The target is a C-type cytochrome from a Carboxylicivirga species.

Target sequence: MLMLSIVLMSFTQEKKPWDIPAKYKAMTNPQSADDADMIKIGKMNYSRHCKSCHGNIGQGNGPKARSIDADLGDFTTAEFQAQKDGVIYYQSFIGRDEMPNFEKKIPDDEDRWAIVTYMRTLKK

Starting nanobody, numbered sequentially along the chain: DVQLVESGGGLVQPGGSLRLSCAASESISGINYLAWYRQGPGEQRELVAVISKSGNPLYADSVKGRFTISRDNAKNMVYLLMSNLRPEDTAVYYCNRVRGGPWGQGTQVTVSS

Computed backbone of the complex, before any changes:
């Protein structure tokens, strides 16, 4: 039983599960979901940094998507939109593997949160 | 509220260039998003370019690659360098902070042959 737990842990360590520090899981977006100005700022930042891989509306179908050997996800789904703000923040800006860290390219936290605010508008 | 006064508009031929200036009445160093907007005839005012206090510029798709926003916090100035101008760029251009503030008079840009 205990040996199986260790072996299963090795087999279940696929690249899909995220290891997100508790401080990020606890974060909430300080911007209102209907802040039209932040939605515009977020869309402009998304177009600059995210659209080439994730596509015009976040479906993972951008022009660079074919060269990415990873699941880009679909921001329009209920499953994606059910994630907490801090989870989306970490995945978007801290990243892992083929989703690179964007902290240097987007150094202003207000810009990062504006992207999250915009991504919330992509739900179906 | 900070008062922002636009200048530098004019009549220019297609393909030409123009530099807009925005003079602030107070220090802008603490204001995060400063922006240029424009309003064409019979249209709503639209966001054209934004610059953060860290100097990160953002552009509407319609002007990307042709317009350059910059800010000089020491001089309390915001600029919009417009190049390769097109007739659809004809508008009154306004400078403001993104999070509200009084609108100035604007400066007219007319792109016409």
């Amino acid at each position: 039983m205990l040996m199986l737990s260790i072996v299963l842990m090795s087999f279940t360590q696929e690249k899909k599960p995220w290891d997100i520090p508790a401080k990020y899981k606890a974060m909430t977006n300080p911007q209102s979901a209907d802040d039209a100005d932040m939605i515009k700022i977020g869309k402009m930042n998304y177009s600059r940094h995210c659209k080439s891989c994730h596509g015009n509306i976040g479906q993972g179908n951008g022009p660079k998507a074919r060269s990415i050997d990873a699941d880009l996800g679909d921001f329009t789904t209920a499953e994606f939109q059910a994630q907490k703000d801090g989870v989306i923040y970490y995945q978007s800006f801290i990243g892992r593997d083929e989703m690179p860290n964007f902290e240097k390219k987007i150094p202003d936290d207000e810009d990062r949160w504006a992207i999250v605010t915009y991504m919330r508008t992509l739900k179906k | 509220d900070v008062q922002l006064v636009e200048s530098g508009g004019g009549l220019v031929q297609p393909g030409g260039s123009l530099r807009l200036s925005c003079a602030a009445s107070e220090s802008i160093s603490g204001i995060n998003y400063l922006a240029w907007y424009r309003q064409g005839p019979g249209e709503q005012r639209e966001l054209v370019a934004v610059i953060s206090k860290s100097g990160n510029p953002l552009y509407a798709d319609s002007v990307k690659g042709r317009f350059t926003i910059s800010r000089d916090n020491a001089k309390n100035m915001v600029y919009l360098l417009m190049s390769n101008l097109r007739p659809e760029d004809t508008a009154v251009y306004y400078c403001n902070r993104v999070r509200g503030g009084p609108w100035g008079q604007g400066t007219q840009v007319t792109v016409s042959s």

All structures and binding outcomes here are computed predictions, not measurements.

## Variant 1: Y59F

Y59F, in the binder's CDR2, is predicted to leave binding unchanged. Tyrosine only grazes the target's M44, as does phenylalanine, so the deleted hydroxyl appears to have no role at the interface. The starting design remains the reference.

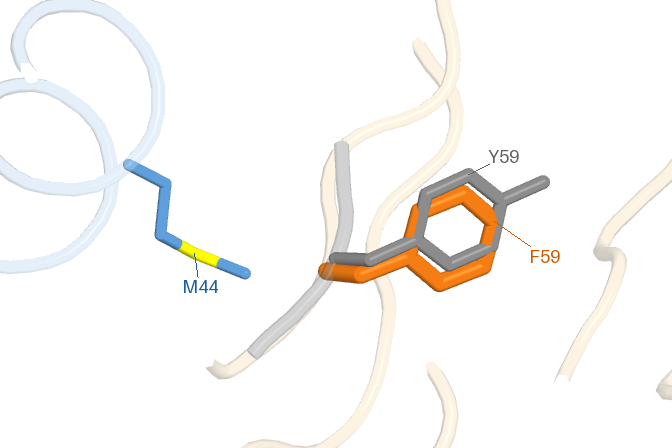
Y59F is shown with target M44, with the old side chain in gray, the new one in orange and the target in blue. Here and below, any dashes link polar atoms that lie close in one sampled model; only those that persist from model to model count as bonds in the text.

## Variant 2: Y33H

The CDR1 edit Y33H has no appreciable effect on predicted binding and is not kept. Tyrosine lies against target M38, I41, E110 and D111, hydrogen bonding to both the side chain and backbone of D111. The smaller histidine retains I41 and hydrogen bonds to E110 and D111, but gives up M38.

Elsewhere, binder N32 settles against E110 and binder S54 gains a backbone hydrogen bond to target D108, while binder N56 loses its bond to target R48. These gains and losses may cancel.

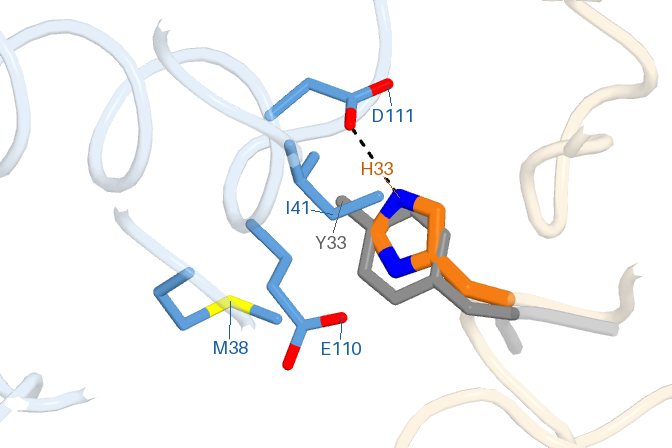
Y33H is shown with target M38, I41, E110 and D111.

## Variant 3: R99K

With R99K in CDR3, predicted binding holds steady. Arginine forms a salt bridge with target D35 and rests on M38. Lysine keeps the M38 contact but pairs with target E110, against which binder N32 now also leans. With acidic partners on either side, a flexible positive side chain seems able to serve either. The reference keeps arginine.

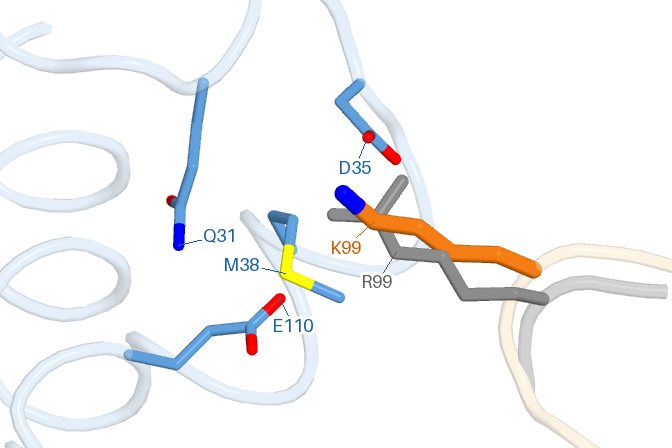
R99K is shown with target Q31, D35, M38 and E110.

## Variant 4: V50W

V50W, in CDR2, is predicted to diminish binding severely and is discarded. Valine sits against I41 and M44, a hydrophobic patch on a target helix. With tryptophan, the nanobody can no longer be placed reliably, so there are no new contacts to interpret. The large indole ring may simply not fit the space that valine fills.

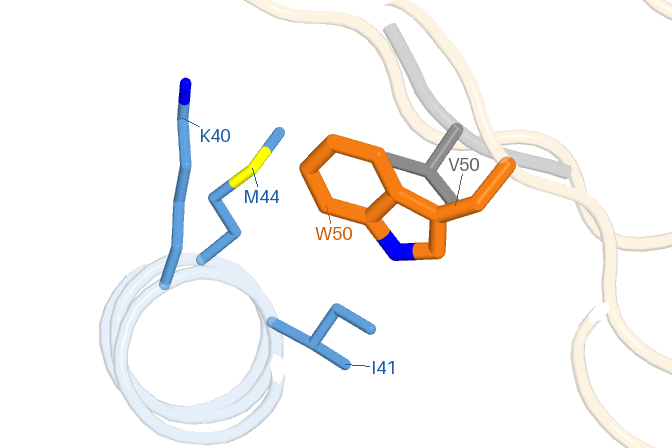
V50W is shown with target K40, I41 and M44.

## Variant 5: N32K

Predicted binding is essentially the same after the CDR1 edit N32K. Asparagine hydrogen bonds to target E110, whereas lysine lies against that residue without forming a salt bridge. Placing a positive charge near a carboxylate does not ensure that they pair. N32 stays in the reference.

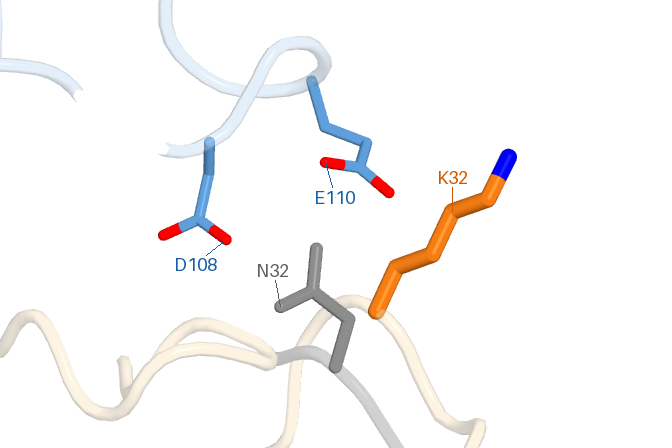
N32K is shown with target D108 and E110.

## Variant 6: Y59V

Y59V, in CDR2, makes no real difference to predicted binding and is set aside. Valine brushes target M44 as lightly as tyrosine does, which suggests that the aromatic ring contributes little.

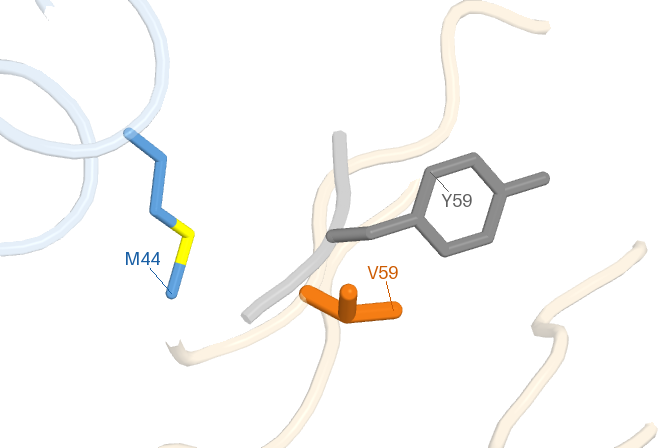
Y59V is shown with target M44.

## Variant 7: V98I

The CDR3 edit V98I is predicted to neither boost nor diminish binding. Both side chains nestle against target D37 and I41. Isoleucine's extra carbon is accommodated but reaches no new partner, and the reference retains valine.

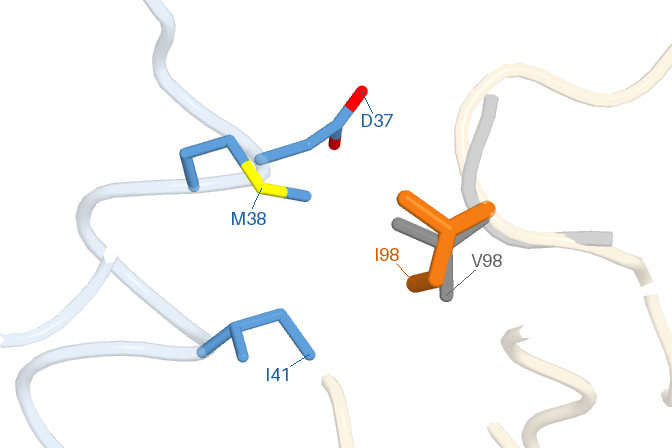
V98I is shown with target D37, M38 and I41.

## Variant 8: Y59R

Y59R leaves predicted binding where it was and is not adopted. Despite its length and charge, arginine makes only the same glancing contact with target M44. This CDR2 position seems too peripheral for its chemistry to matter much.

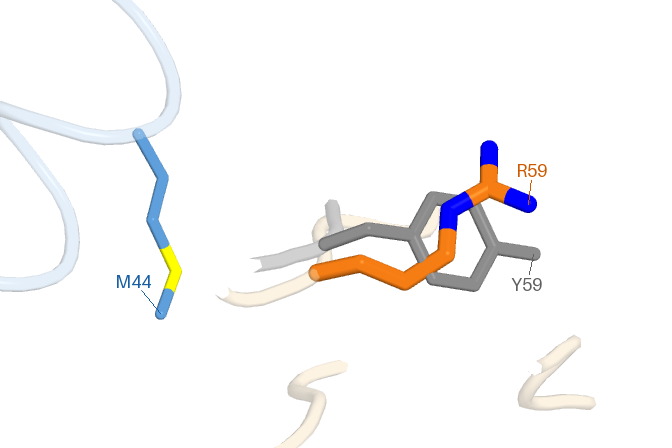
Y59R is shown with target M44.

## Variant 9: L58N

L58N, in CDR2, is predicted to boost binding. Leucine lies against target M44 and N45 but has no polar group to offer the latter. Asparagine, of similar size, keeps the M44 contact and hydrogen bonds to N45. Binder N56 also gains a hydrogen bond to N45, and binder S54 a backbone hydrogen bond to target D108.

An amide plausibly suits this spot because the target helix turns from hydrophobic to polar here. This variant becomes the reference.

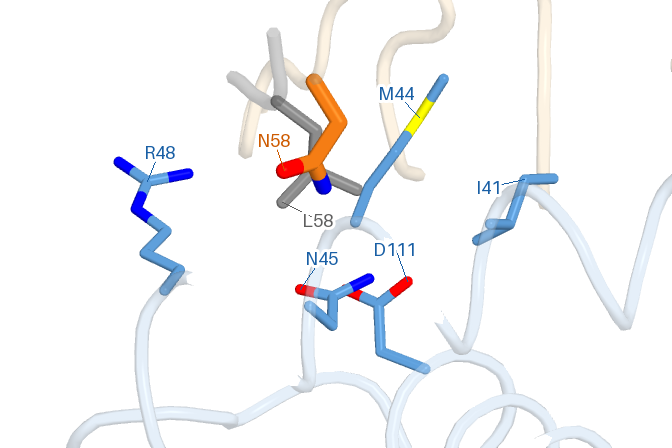
L58N is shown with target I41, M44, N45, R48 and D111.

## Variant 10: S52D and R99F

Together, S52D in CDR2 and R99F in CDR3 are predicted to diminish binding sharply. In the reference, S52 hydrogen bonds to target D108, and R99 forms salt bridges with target D35 and E110. The variant has no dependable binding geometry.

Aspartate would bring a negative charge up to D108, while phenylalanine removes a positive charge from between acidic residues. Either could be unfavorable, but their effects cannot be separated, and both are dropped.

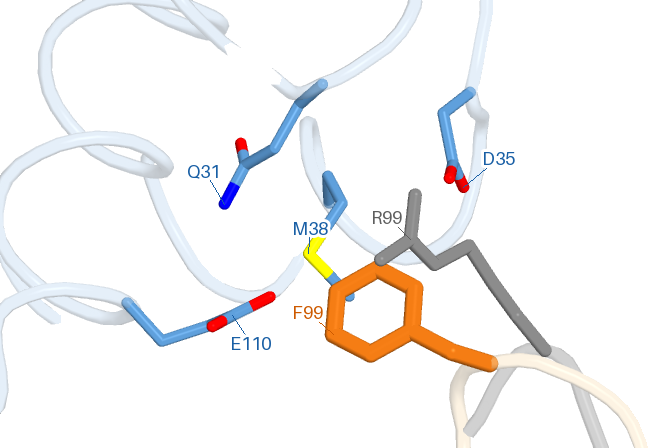
R99F is shown with target Q31, D35, M38 and E110, with the variant laid onto the earlier design's pose.

## Variant 11: V50Q and R99Y

A steep fall in predicted binding follows V50Q in CDR2 combined with R99Y in CDR3. The reference's V50 rests on target I41, and its R99 pairs with target D35 and E110. Again, no trustworthy complex emerges. Glutamine would put a longer, polar group against a hydrophobic surface, and tyrosine cannot form salt bridges as arginine does. One or both may be responsible, and neither is kept.

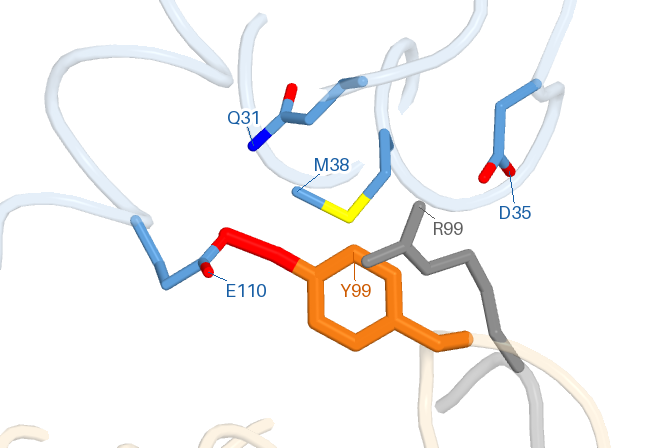
R99Y is shown with target Q31, D35, M38 and E110.

## Variant 12: Y33F

Y33F, in CDR1, is predicted to preserve binding at about the same level. Phenylalanine covers target M38, I41, E110 and D111 just as tyrosine does, but cannot hydrogen bond to D111. Binder N32 also loses its bond to E110. Since histidine is tolerated too, the useful feature is probably a ring lying against I41 and E110, more than the hydroxyl. The reference keeps tyrosine.

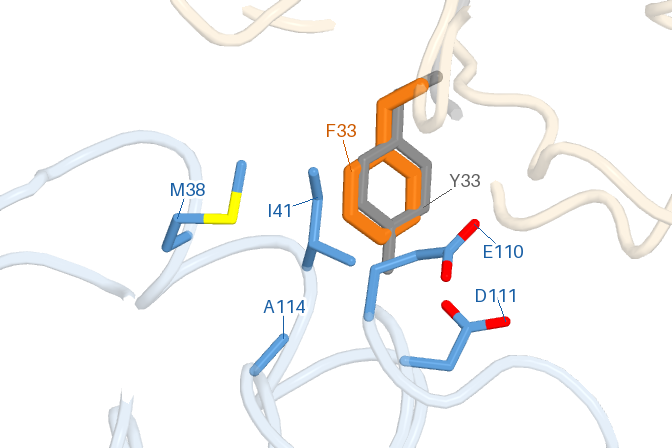
Y33F is shown with target M38, I41, E110, D111 and A114.

## Variant 13: V98L and R99F

The adjacent CDR3 edits V98L and R99F are predicted to diminish binding and are not carried forward. Leucine touches target D37 and I41, as valine does. Phenylalanine lies against target D35 and M38, but arginine's salt bridges to D35 and E110 are gone, along with binder N32's hydrogen bond to E110.

The lost charge is a plausible cause, although leucine may contribute. The complex still forms in this prediction, which hints that R99F alone does not explain the larger loss in variant 10.

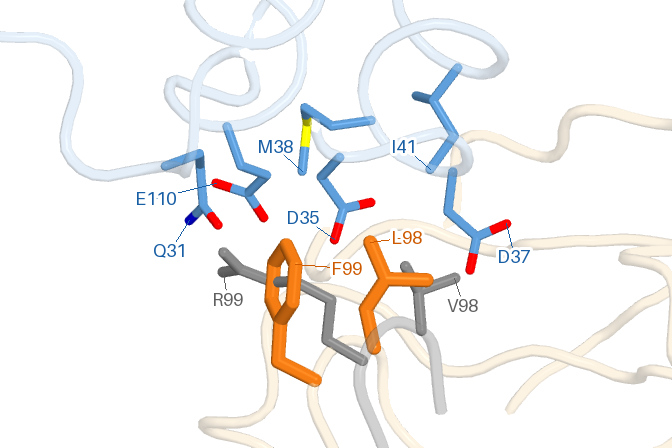
V98L and R99F are shown with target Q31, D35, D37, M38, I41 and E110.

## Variant 14: S52N and G101K

Pairing S52N in CDR2 with G101K in CDR3 is predicted to boost binding. Serine hydrogen bonds to target D108, while asparagine bonds to target D111. Neither glycine nor lysine at position 101 makes a lasting contact with the target.

The surrounding contacts rearrange. Binder N32 and Y33 gain hydrogen bonds to D108, and the binder's framework residue Y37 comes against target D37. Binder S54 loses its bonds to D108, and binder N56 its bond to target N45. The amide may fit this acidic region better, and lysine may add longer-range attraction, but neither edit can be credited alone. Both enter the reference.

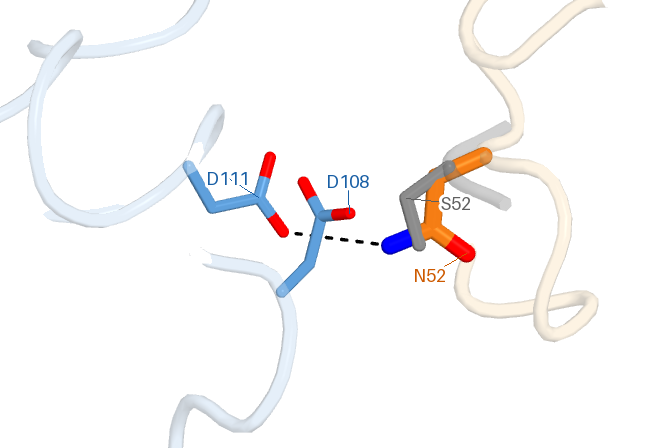
S52N is shown with target D108 and D111.

## Variant 15: S54Y

The CDR2 edit S54Y is predicted to boost binding. In the current reference, serine has no consistent target contact. Tyrosine reaches a target loop, lying against P107 and D108 and hydrogen bonding to the backbone of P107. Binder N52 gains a hydrogen bond to D108, while binder Y33 loses its own and binder V98 leaves target M38.

Aromatic rings sit well against proline, so the benefit likely comes from covering this additional surface. The variant becomes the reference.

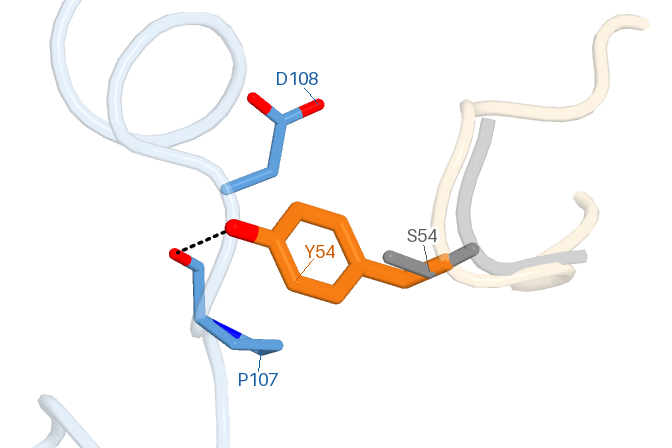
S54Y is shown with target P107 and D108.

## Variant 16: R99K

In this new setting, the CDR3 edit R99K leaves predicted binding about level. Arginine pairs with target D35 and E110, and lysine with D35 and D37, so charge again seems more important than the exact partner. Binder Y37 loses a hydrogen bond to D37, and binder Y54 loses its bond to the backbone of target P107, without evident cost. The reference retains arginine.

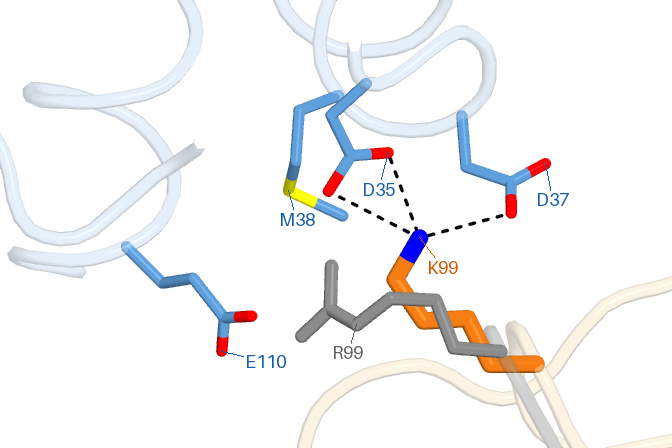
R99K is shown with target D35, D37, M38 and E110.

## Variant 17: Y59I

No meaningful shift in predicted binding accompanies Y59I in CDR2. Isoleucine, like tyrosine, only skims target M44. The binder's framework residue L47 loses contact with M44, apparently without penalty. The edit is not kept.

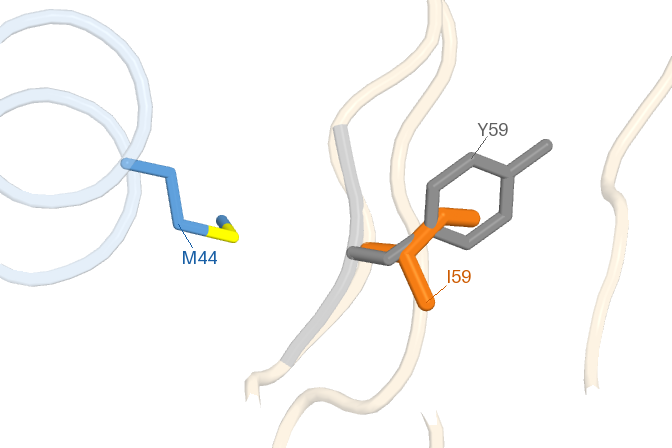
Y59I is shown with target M44.

## What the target favors

The best design is variant 15, which carries S52N, S54Y, L58N and G101K. It has a confidently modelled interface and is predicted to bind far better than the starting nanobody.

Final sequence: DVQLVESGGGLVQPGGSLRLSCAASESISGINYLAWYRQGPGEQRELVAVINKYGNPNYADSVKGRFTISRDNAKNMVYLLMSNLRPEDTAVYYCNRVRGKPWGQGTQVTVSS

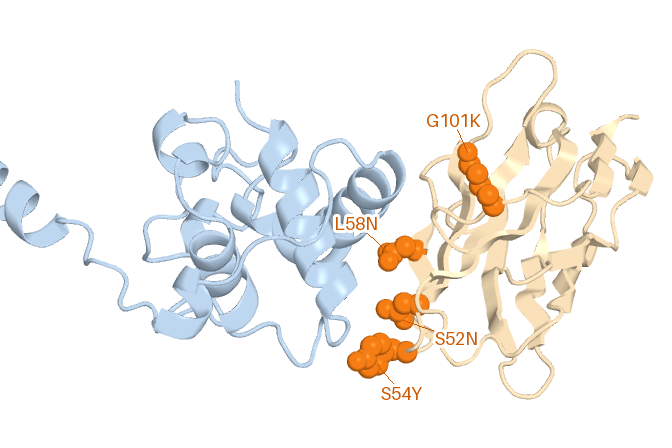
The final complex is shown with the target in pale blue, the binder in pale orange and the side chains that differ from the start as orange spheres.

The predictions favor a compact hydrophobic contact surrounded by polar and positive groups. At the center, binder V50 meets target I41, and a ring at binder position 33 lies against I41 and E110. Tyrosine, phenylalanine and histidine all serve there. Binder L47 covers target K40 and M44, while valine or isoleucine at binder position 98 sits against target D37, which framework Y37 also contacts.

Around this center, the target's acidic residues suit hydrogen-bond donors and positive charge. Arginine or lysine at binder position 99 pairs with target D35 or its acidic neighbors, and binder N32 and N52 engage the target's cluster of D108, E110 and D111. Tyrosine at binder position 54 extends the interface to target P107. Asparagine is favored over leucine at binder position 58, where it touches target M44 and can hydrogen bond to N45 or, as in the final design, R48. Binder position 59 tolerates every side chain tried, and the contribution of binder K101 remains unresolved.

The predictions argue most directly against a bulky side chain at binder position 50. Glutamine there, aspartate at 52 and an aromatic residue in place of the positive charge at 99 are also best avoided, although each is tested only alongside another edit.